The surface that this binder covers on CheC, a chemotaxis protein from Thermococcus, runs from the target's N-terminus across an exposed strand to a neighbouring helix. It mixes hydrophobic patches with basic and acidic side chains.

Target sequence: MSLVGKLKLLFESLFEDVLTRIDPEGRLRLSSVRVVPSTTLVREALLEGINAVCFTLGNPPEVIIAFSFEGSSKVWEDLIKGGIGSDLLHSSDPTAFLSSLLKETGNIIVGPLSTRFSRALGREVLPSVPFTLNGVDNLEKLLQIMGEGPLPVFRGRISDGHVGSIQVYVIPSRRFLSELNERPEIVERARGHPRGRGLGRRGGIEIA

Starting minibinder, 68 residues: MKLTKEEKAERIFKKFDKKTSKLFKKLEKLIKKAKKTTGDPDELRKEINEVRDKIDDIGEKAYEKAYQ

Predicted complex (target, then binder):
Amino acid sequence: MSLVGKLKLLFESLFEDVLTRIDPEGRLRLSSVRVVPSTTLVREALLEGINAVCFTLGNPPEVIIAFSFEGSSKVWEDLIKGGIGSDLLHSSDPTAFLSSLLKETGNIIVGPLSTRFSRALGREVLPSVPFTLNGVDNLEKLLQIMGEGPLPVFRGRISDGHVGSIQVYVIPSRRFLSELNERPEIVERARGHPRGRGLGRRGGIEIA
Amino acid sequence: MKLTKEEKAERIFKKFDKKTSKLFKKLEKLIKKAKKTTGDPDELRKEINEVRDKIDDIGEKAYEKAYQ
């Protein structure tokens, strides 16, 4: 299996685990994670704009995780309602509402990703504070920081079965891809199958 | 005759651009139409997503070839 194929499976697994935690009733669905060239993301941003909330993992950045919202999603609003959702339901500023929704969604996803990669690499790969990404020029600048050539963009859609959804993008840097290609065991470690507890691993039990 | 990994990848992504050119033109038309719709453009958004899925199918095949 190619490195890109292994990363696709990893990100699908990670996002499914997070969805199970935040949505135990199974109202949200994750699309299959797709892999597209970063030039596709730029072309789409030229056509329709881009407004996303982003996090980086690592310093210098090794992975960018970005979230953008499309349409409306009642189930998603309900899931965050107990935190920031109730205040946002009364807001007259739709941009502030969407930004807060995406920041909360990102915070839920980014922590587990950071933890898995930090363990697998044997070093800290800490998340940044969230930042906004507006417009194609800023997207191109961000992609230039991540490396030359078309980067693989892993994208998924988290939706409640309506047209409203959150688009999730994971963009590894060229340097990080090179490291993972040299050390393919890192991806297997990050998939959440740790080796270190001989006593606890028998019987299919995975202990974090 | 024999290409480096970088030259092979460049040729693959040029082919991707060619294969998706008409799909991106269709995507542009649908997005422009959706911006002019005064209501919730659910039907147009569904069509937009179908075109994106086709572009993604071609892109995934390109990445499988480029990073084997």
């Amino acid at each position: 299996m190619s490195l890109v194929g292994k990363l696709k499976l990893l990100f699908e697994s990670l996002f499914e685990d997070v969805l199970t935690r935040i949505d135990p009733e199974g109202r949200l669905r994750l699309s299959s994670v797709r892999v597209v060239p970063s030039t596709t993301l730029v072309r789409e941003a030229l056509l329709e704009g881009i407004n996303a909330v982003c996090f980086t993992l690592g310093n210098p950045p090794e992975v960018i995780i970005a979230f953008s919202f499309e349409g409306s999603s009642k189930v998603w609003e309900d899931l965050i309602k107990g935190g920031i959702g109730s205040d946002l339901l009364h807001s007259s500023d739709p941009t502030a509402f969407l930004s807060s929704l995406l920041k909360e969604t990102g915070n839920i996803i980014v922590g587990p990703l950071s933890t898995r990669f930090s363990r697998a690499l044997g070093r800290e790969v800490l998340p940044s504070v969230p930042f906004t990404l507006n417009g194609v020029d800023n997207l191109e600048k961000l992609l230039q920081i991540m490396g030359e050539g078309p980067l693989p963009v892993f994208r998924g859609r988290i939706s409640d079965g309506h047209v409203g959804s959150i688009q999730v993008y994971v963009i590894p840097s060229r340097r990080f891809l090179s490291e993972l290609n040299e050390r393919p065991e890192i991806v297997e470690r990050a998939r959440g199958h740790p080796r270190g507890r001989g006593l606890g691993r028998r019987g299919g039990i995975e202990i974090a | 005759m024999k290409l480096t990994k970088e030259e092979k990848a460049e040729r693959i992504f040029k082919k991707f651009d060619k294969k998706t050119s008409k799909l991106f033109k269709k995507l542009e038309k649908l997005i422009k139409k959706a911006k002019k719709t005064t209501g919730d453009p659910d039907e147009l958004r569904k069509e937009i997503n179908e075109v994106r899925d086709k572009i993604d199918d071609i892109g995934e095949k390109a990445y499988e070839k480029a990073y084997q």

In the starting design, binder helix 1 lay along target P37, T40, R43 and L47, while helix 2 followed the target strand from R34 to P37. All structures and binding effects here were computed, and experiments might show otherwise. Each step edited the best design so far, called the reference, which was replaced only when bettered.

## Step 1: I55V and E60L

Together, I55V and E60L were predicted to weaken binding. Binder I55 had only grazed target T40, but E60 had formed salt bridges with target K8 and R34 and a hydrogen bond to the V35 backbone. Leucine can make none of these, a plausible cause, although the edits were not separated and the variant could not be placed reliably.

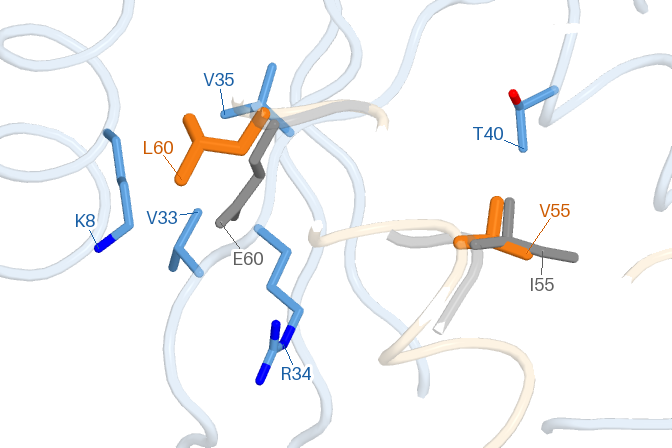
E60L and I55V near target K8, R34, V35 and T40, with old side chains gray, new ones orange and target residues blue. The close-ups each come from a single predicted structure, whose polar contacts are dashed; some don't hold up in repeat predictions, and the text doesn't count them.

## Step 2: F16S and R45L

With F16S and R45L, the modelled interaction stayed about as strong. Serine gave up the ring's contact with target P37, leucine settled against target V163, and binder D17 and T20 gained hydrogen bonds to target R43. Gains and losses may have cancelled.

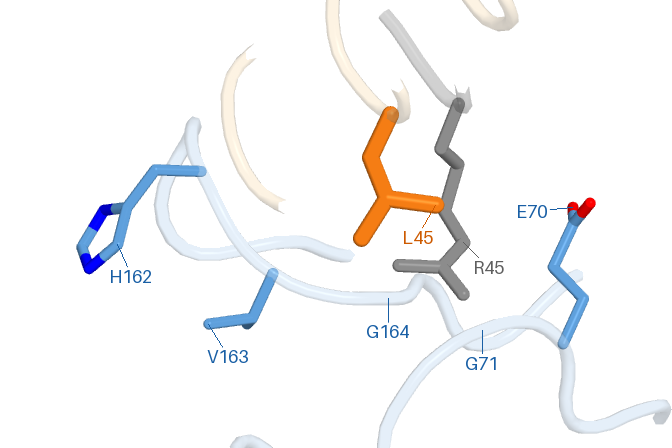
R45L beside target E70, G71 and V163.

## Step 3: F24I and N49E

The pair F24I and N49E was expected to reduce affinity. Binder F24 had rested on target T40 and R43, while N49 had brushed target E70 and R157. Isoleucine might fit less well, or glutamate might repel E70, but no dependable structure emerged to support either idea.

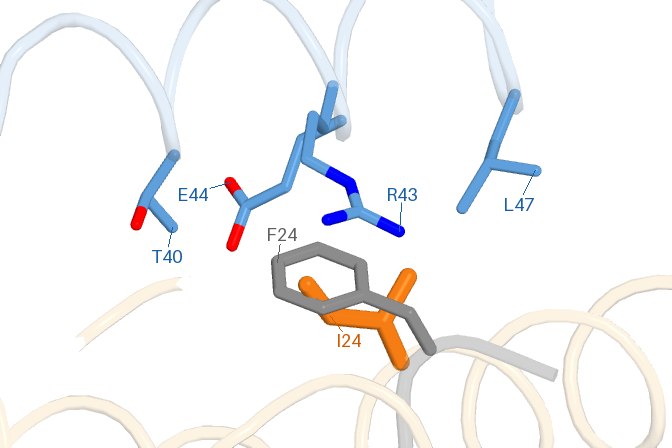
F24I facing target T40, R43, E44 and L47.

## Step 4: L3E and K65E

Predicted binding was essentially unchanged by L3E and K65E. Neither binder position, one in a loop and one in helix 2, touched the target consistently before or after, which probably explains the tolerance.

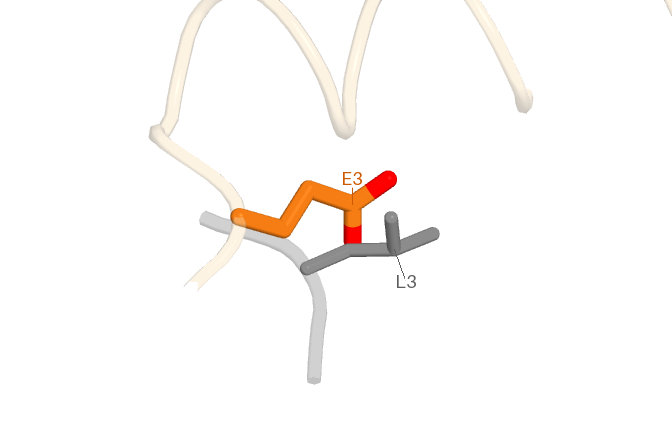
L3E, with no target residue near enough to draw.

## Step 5: F24M and Y63S

Combining F24M with Y63S left the expected affinity about level. Methionine kept contact with target R43 but not T40. Serine largely vacated the hydrophobic patch around target V4, P37 and P152, yet binder Y67 picked up P152 and a hydrogen bond to the P150 backbone, perhaps compensating.

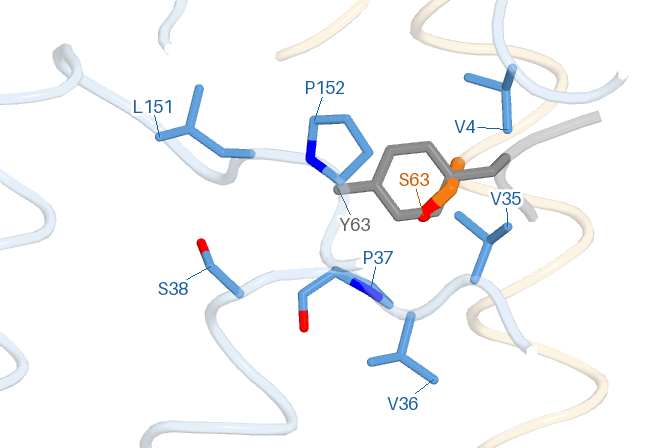
Y63S over target V4, V35, V36, P37 and P152.

## Step 6: E28F and N49T

The modelled interaction got weaker with E28F and N49T. Binder E28 had leaned on target L47, so a hydrophobic replacement might seem suitable. The variant's position on the target was uncertain, however, and the contacts do not explain the loss or assign it to either edit.

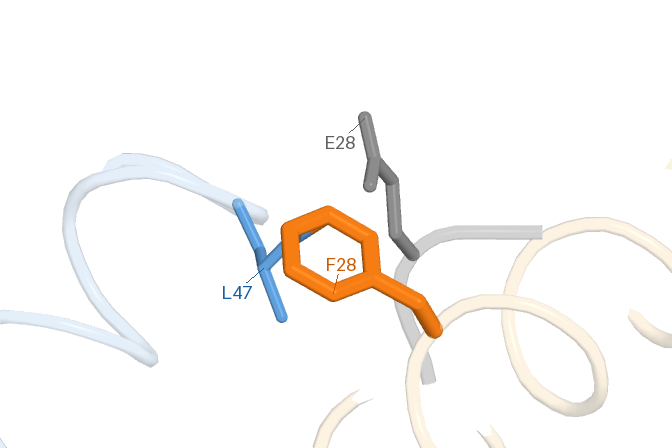
E28F next to target L47.

## Step 7: S21E and Y63F

S21E and Y63F were predicted to strengthen binding, and this design replaced the start as the reference. Binder F63 kept the ring's contacts with target V4, V35, V36, P37, L151 and P152, while losing tyrosine's hydrogen bonds to the P150 and L151 backbone. A buried hydroxyl must shed water, and those bonds may not have repaid that cost. Binder E21 made no lasting contact here, though its charge could have contributed.

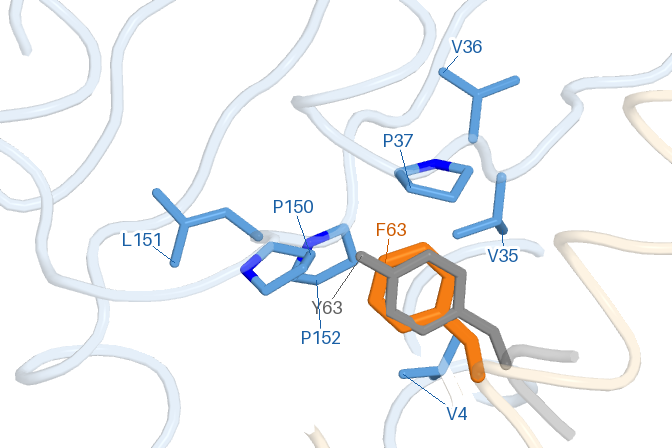
Y63F among target V4, V35, P37, P150, L151 and P152.

## Step 8: E28P

On its own, E28P was predicted to diminish binding sharply. The glutamate had met target L47 from within helix 1, and the variant had no reliable bound arrangement. Proline lacks the amide hydrogen that a helix needs, so it probably distorted the binder.

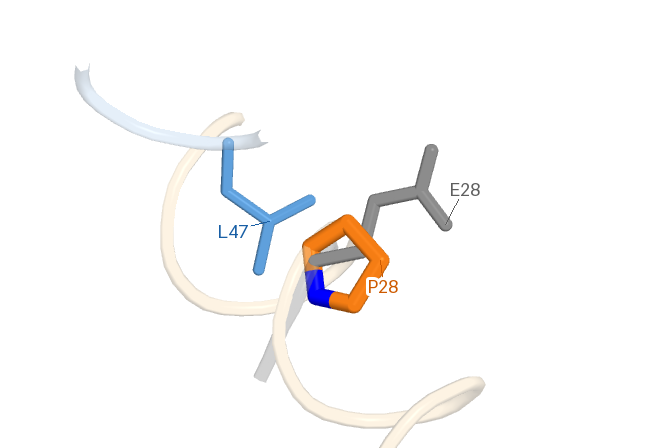
E28P opposite target L47.

## Step 9: D56M and E60R

Expected affinity fell steeply with D56M and E60R. Binder D56 had paired with target R155, and E60 with target K8 and R34. The new complex could not be modelled with confidence, but arginine at 60 would bring positive charge to a positive site. That reading agrees with step 1, though E60 was never edited alone.

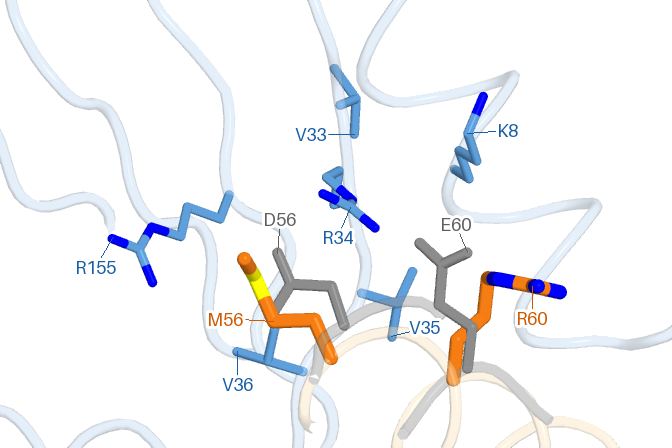
D56M and E60R near target K8, R34, V35 and R155.

## Step 10: Y67E

Y67E was predicted to boost binding greatly and was carried forward. The tyrosine, at the end of helix 2, had touched target V4 and L177 and hydrogen-bonded to R174. Glutamate instead nestled against target S2, L3 and V4, bonding to the backbone of L3 and V4. These residues begin a helix, where free amide groups welcome a carboxylate, so E67 probably acted as a helix cap.

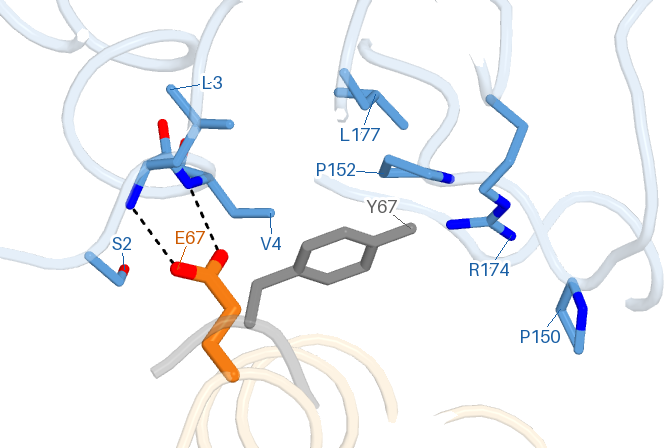
Y67E with target S2, L3, V4, R174 and L177.

## Step 11: I31M and E67W

I31M with E67W made the modelled interaction much weaker. Tryptophan lay against target R174 and L177, abandoning the backbone bonds to L3 and V4, while methionine kept target L47 but lost E48. Given step 10, losing the cap is the likelier cause.

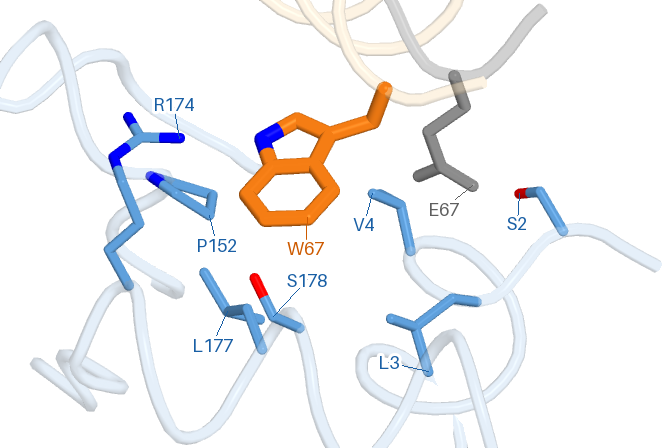
E67W with target L3, V4, R174 and L177.

## Step 12: F13R

The single edit F13R was expected to reduce affinity. From helix 1, the phenylalanine had covered target P37 and P150, whereas arginine found no stable partner. Aromatic rings stack well on prolines, and a flexible, charged side chain was apparently a poor substitute.

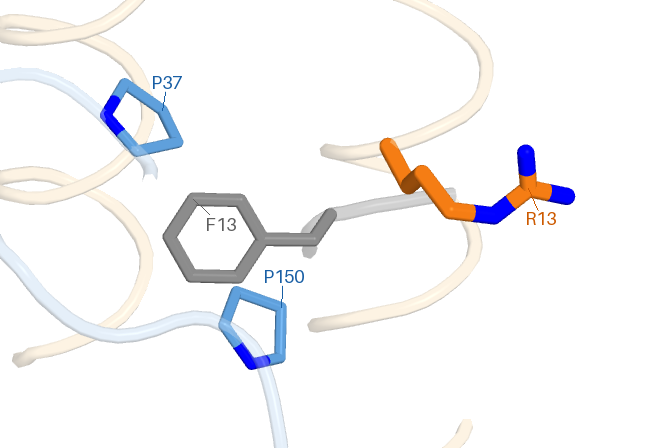
F13R beside target P37 and P150.

## Step 13: I31T and F63Y

A large drop in predicted binding followed I31T and F63Y. Threonine retained target E48 but lost L47. Tyrosine regained its backbone hydrogen bonds to target P150 and L151 but left V4 and V35. This fits a preference for phenylalanine, as in step 7, although a polar residue at binder position 31 may also have cost something.

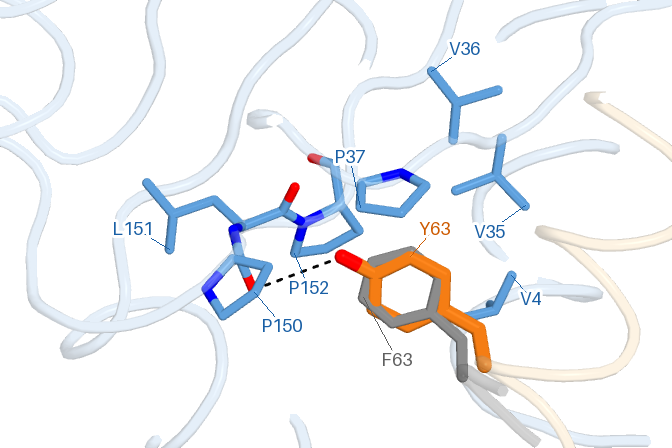
F63Y among target V4, V35, P37, P150 and L151.

## Step 14: F16I and E64A

F16I and E64A made little difference to the modelled interaction. Isoleucine preserved the contact with target P37, and binder E64 had only skimmed target S2, so alanine presumably had little to lose.

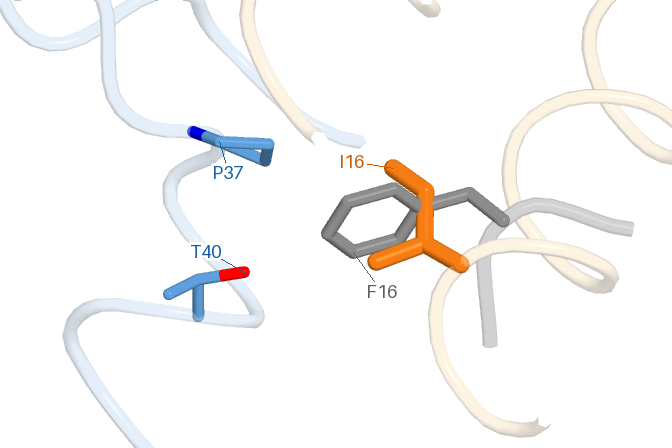
F16I near target P37 and T40.

## Step 15: I31V and D56A

I31V and D56A were expected to enhance affinity, and both entered the reference. Valine kept target E48 but lost L47, and alanine stayed against target R34 while giving up the salt bridge to R155. These losses do not explain a gain. Binder D56 had approached target E44 in the variants of steps 12 and 14, so removing its charge may have eased repulsion, but neither edit was tested alone.

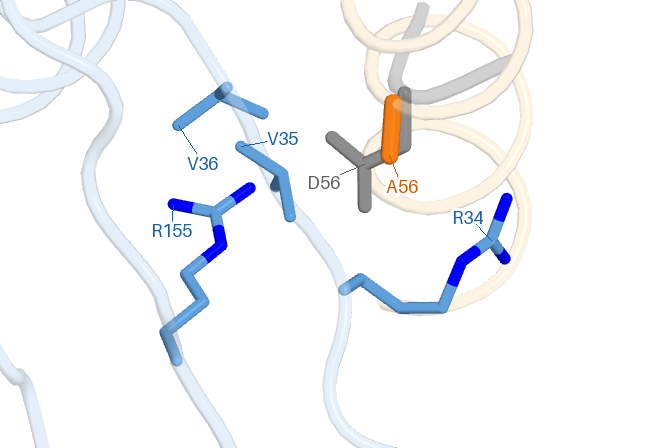
D56A facing target R34, V36 and R155.

## Step 16: K35R and K61A

Computed binding held about steady after K35R and K61A. Arginine reproduced lysine's hydrogen bond to the target L47 backbone, and binder position 61 had no persistent contact in either form.

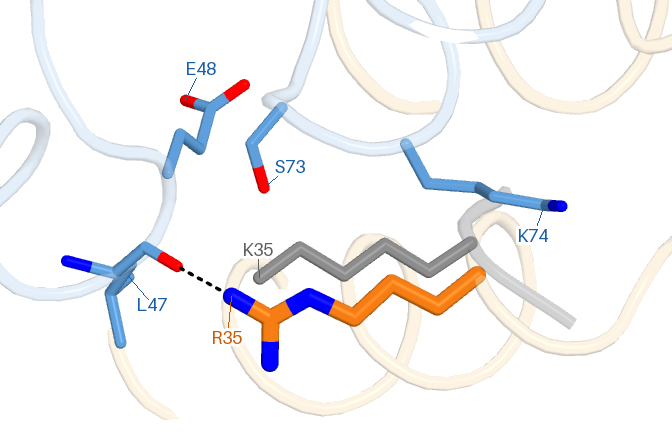
K35R near target L47, E48, S73 and K74.

## Step 17: E28A and K35A

E28A and K35A had no clear effect on predicted affinity. Binder A28 still reached target L47, while A35 lost the bond to its backbone, suggesting that neither long side chain was essential.

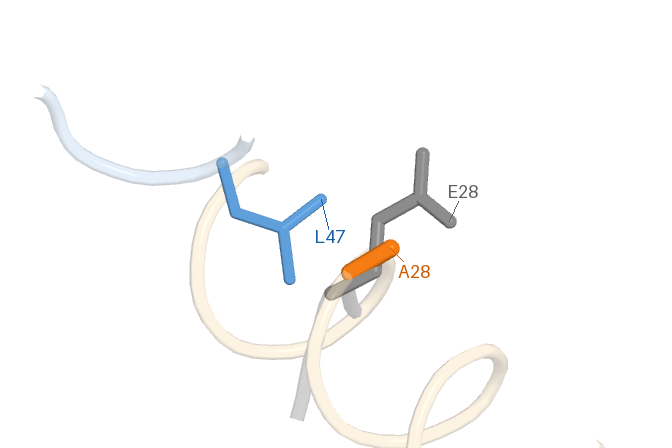
E28A alongside target L47.

## What the predictions favor

The best design came from step 15. It carried S21E, I31V, D56A, Y63F and Y67E and was predicted to bind far more strongly than the start. In its confidently modelled interface, binder E21 formed a salt bridge with target R43.

Final sequence: MKLTKEEKAERIFKKFDKKTEKLFKKLEKLVKKAKKTTGDPDELRKEINEVRDKIADIGEKAFEKAEQ

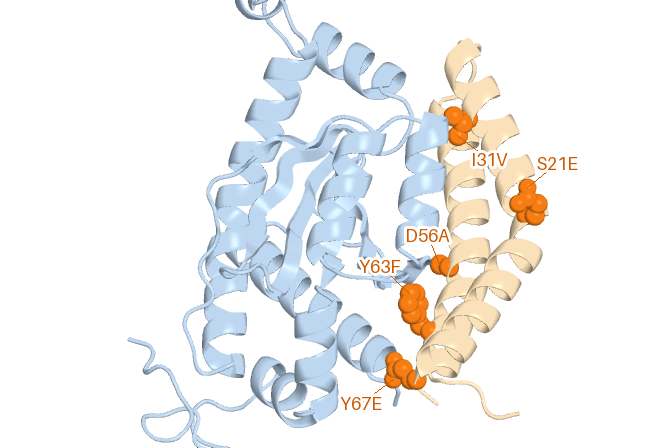
The final complex, with the target pale blue, the binder pale orange and side chains that differ from the start as orange spheres.

On binder helix 2, the predictions favor glutamate at 67 for the backbone of target L3 and V4, the clearest isolated gain. Paired edits also point to phenylalanine at 63 for the hydrophobic patch and glutamate at 60 for target K8 and R34, the latter also engaged by binder D53 and D57. Alanine at 56 was favored together with valine at 31.

On binder helix 1, they favor keeping phenylalanine at 13 against the target's prolines, and phenylalanine or methionine at 24 against target R43. Binder positions 16 and 35 appear permissive. The choices to avoid are proline at 28 and arginine at 13, and probably also an aromatic residue at 67 or loss of the negative charge at 60.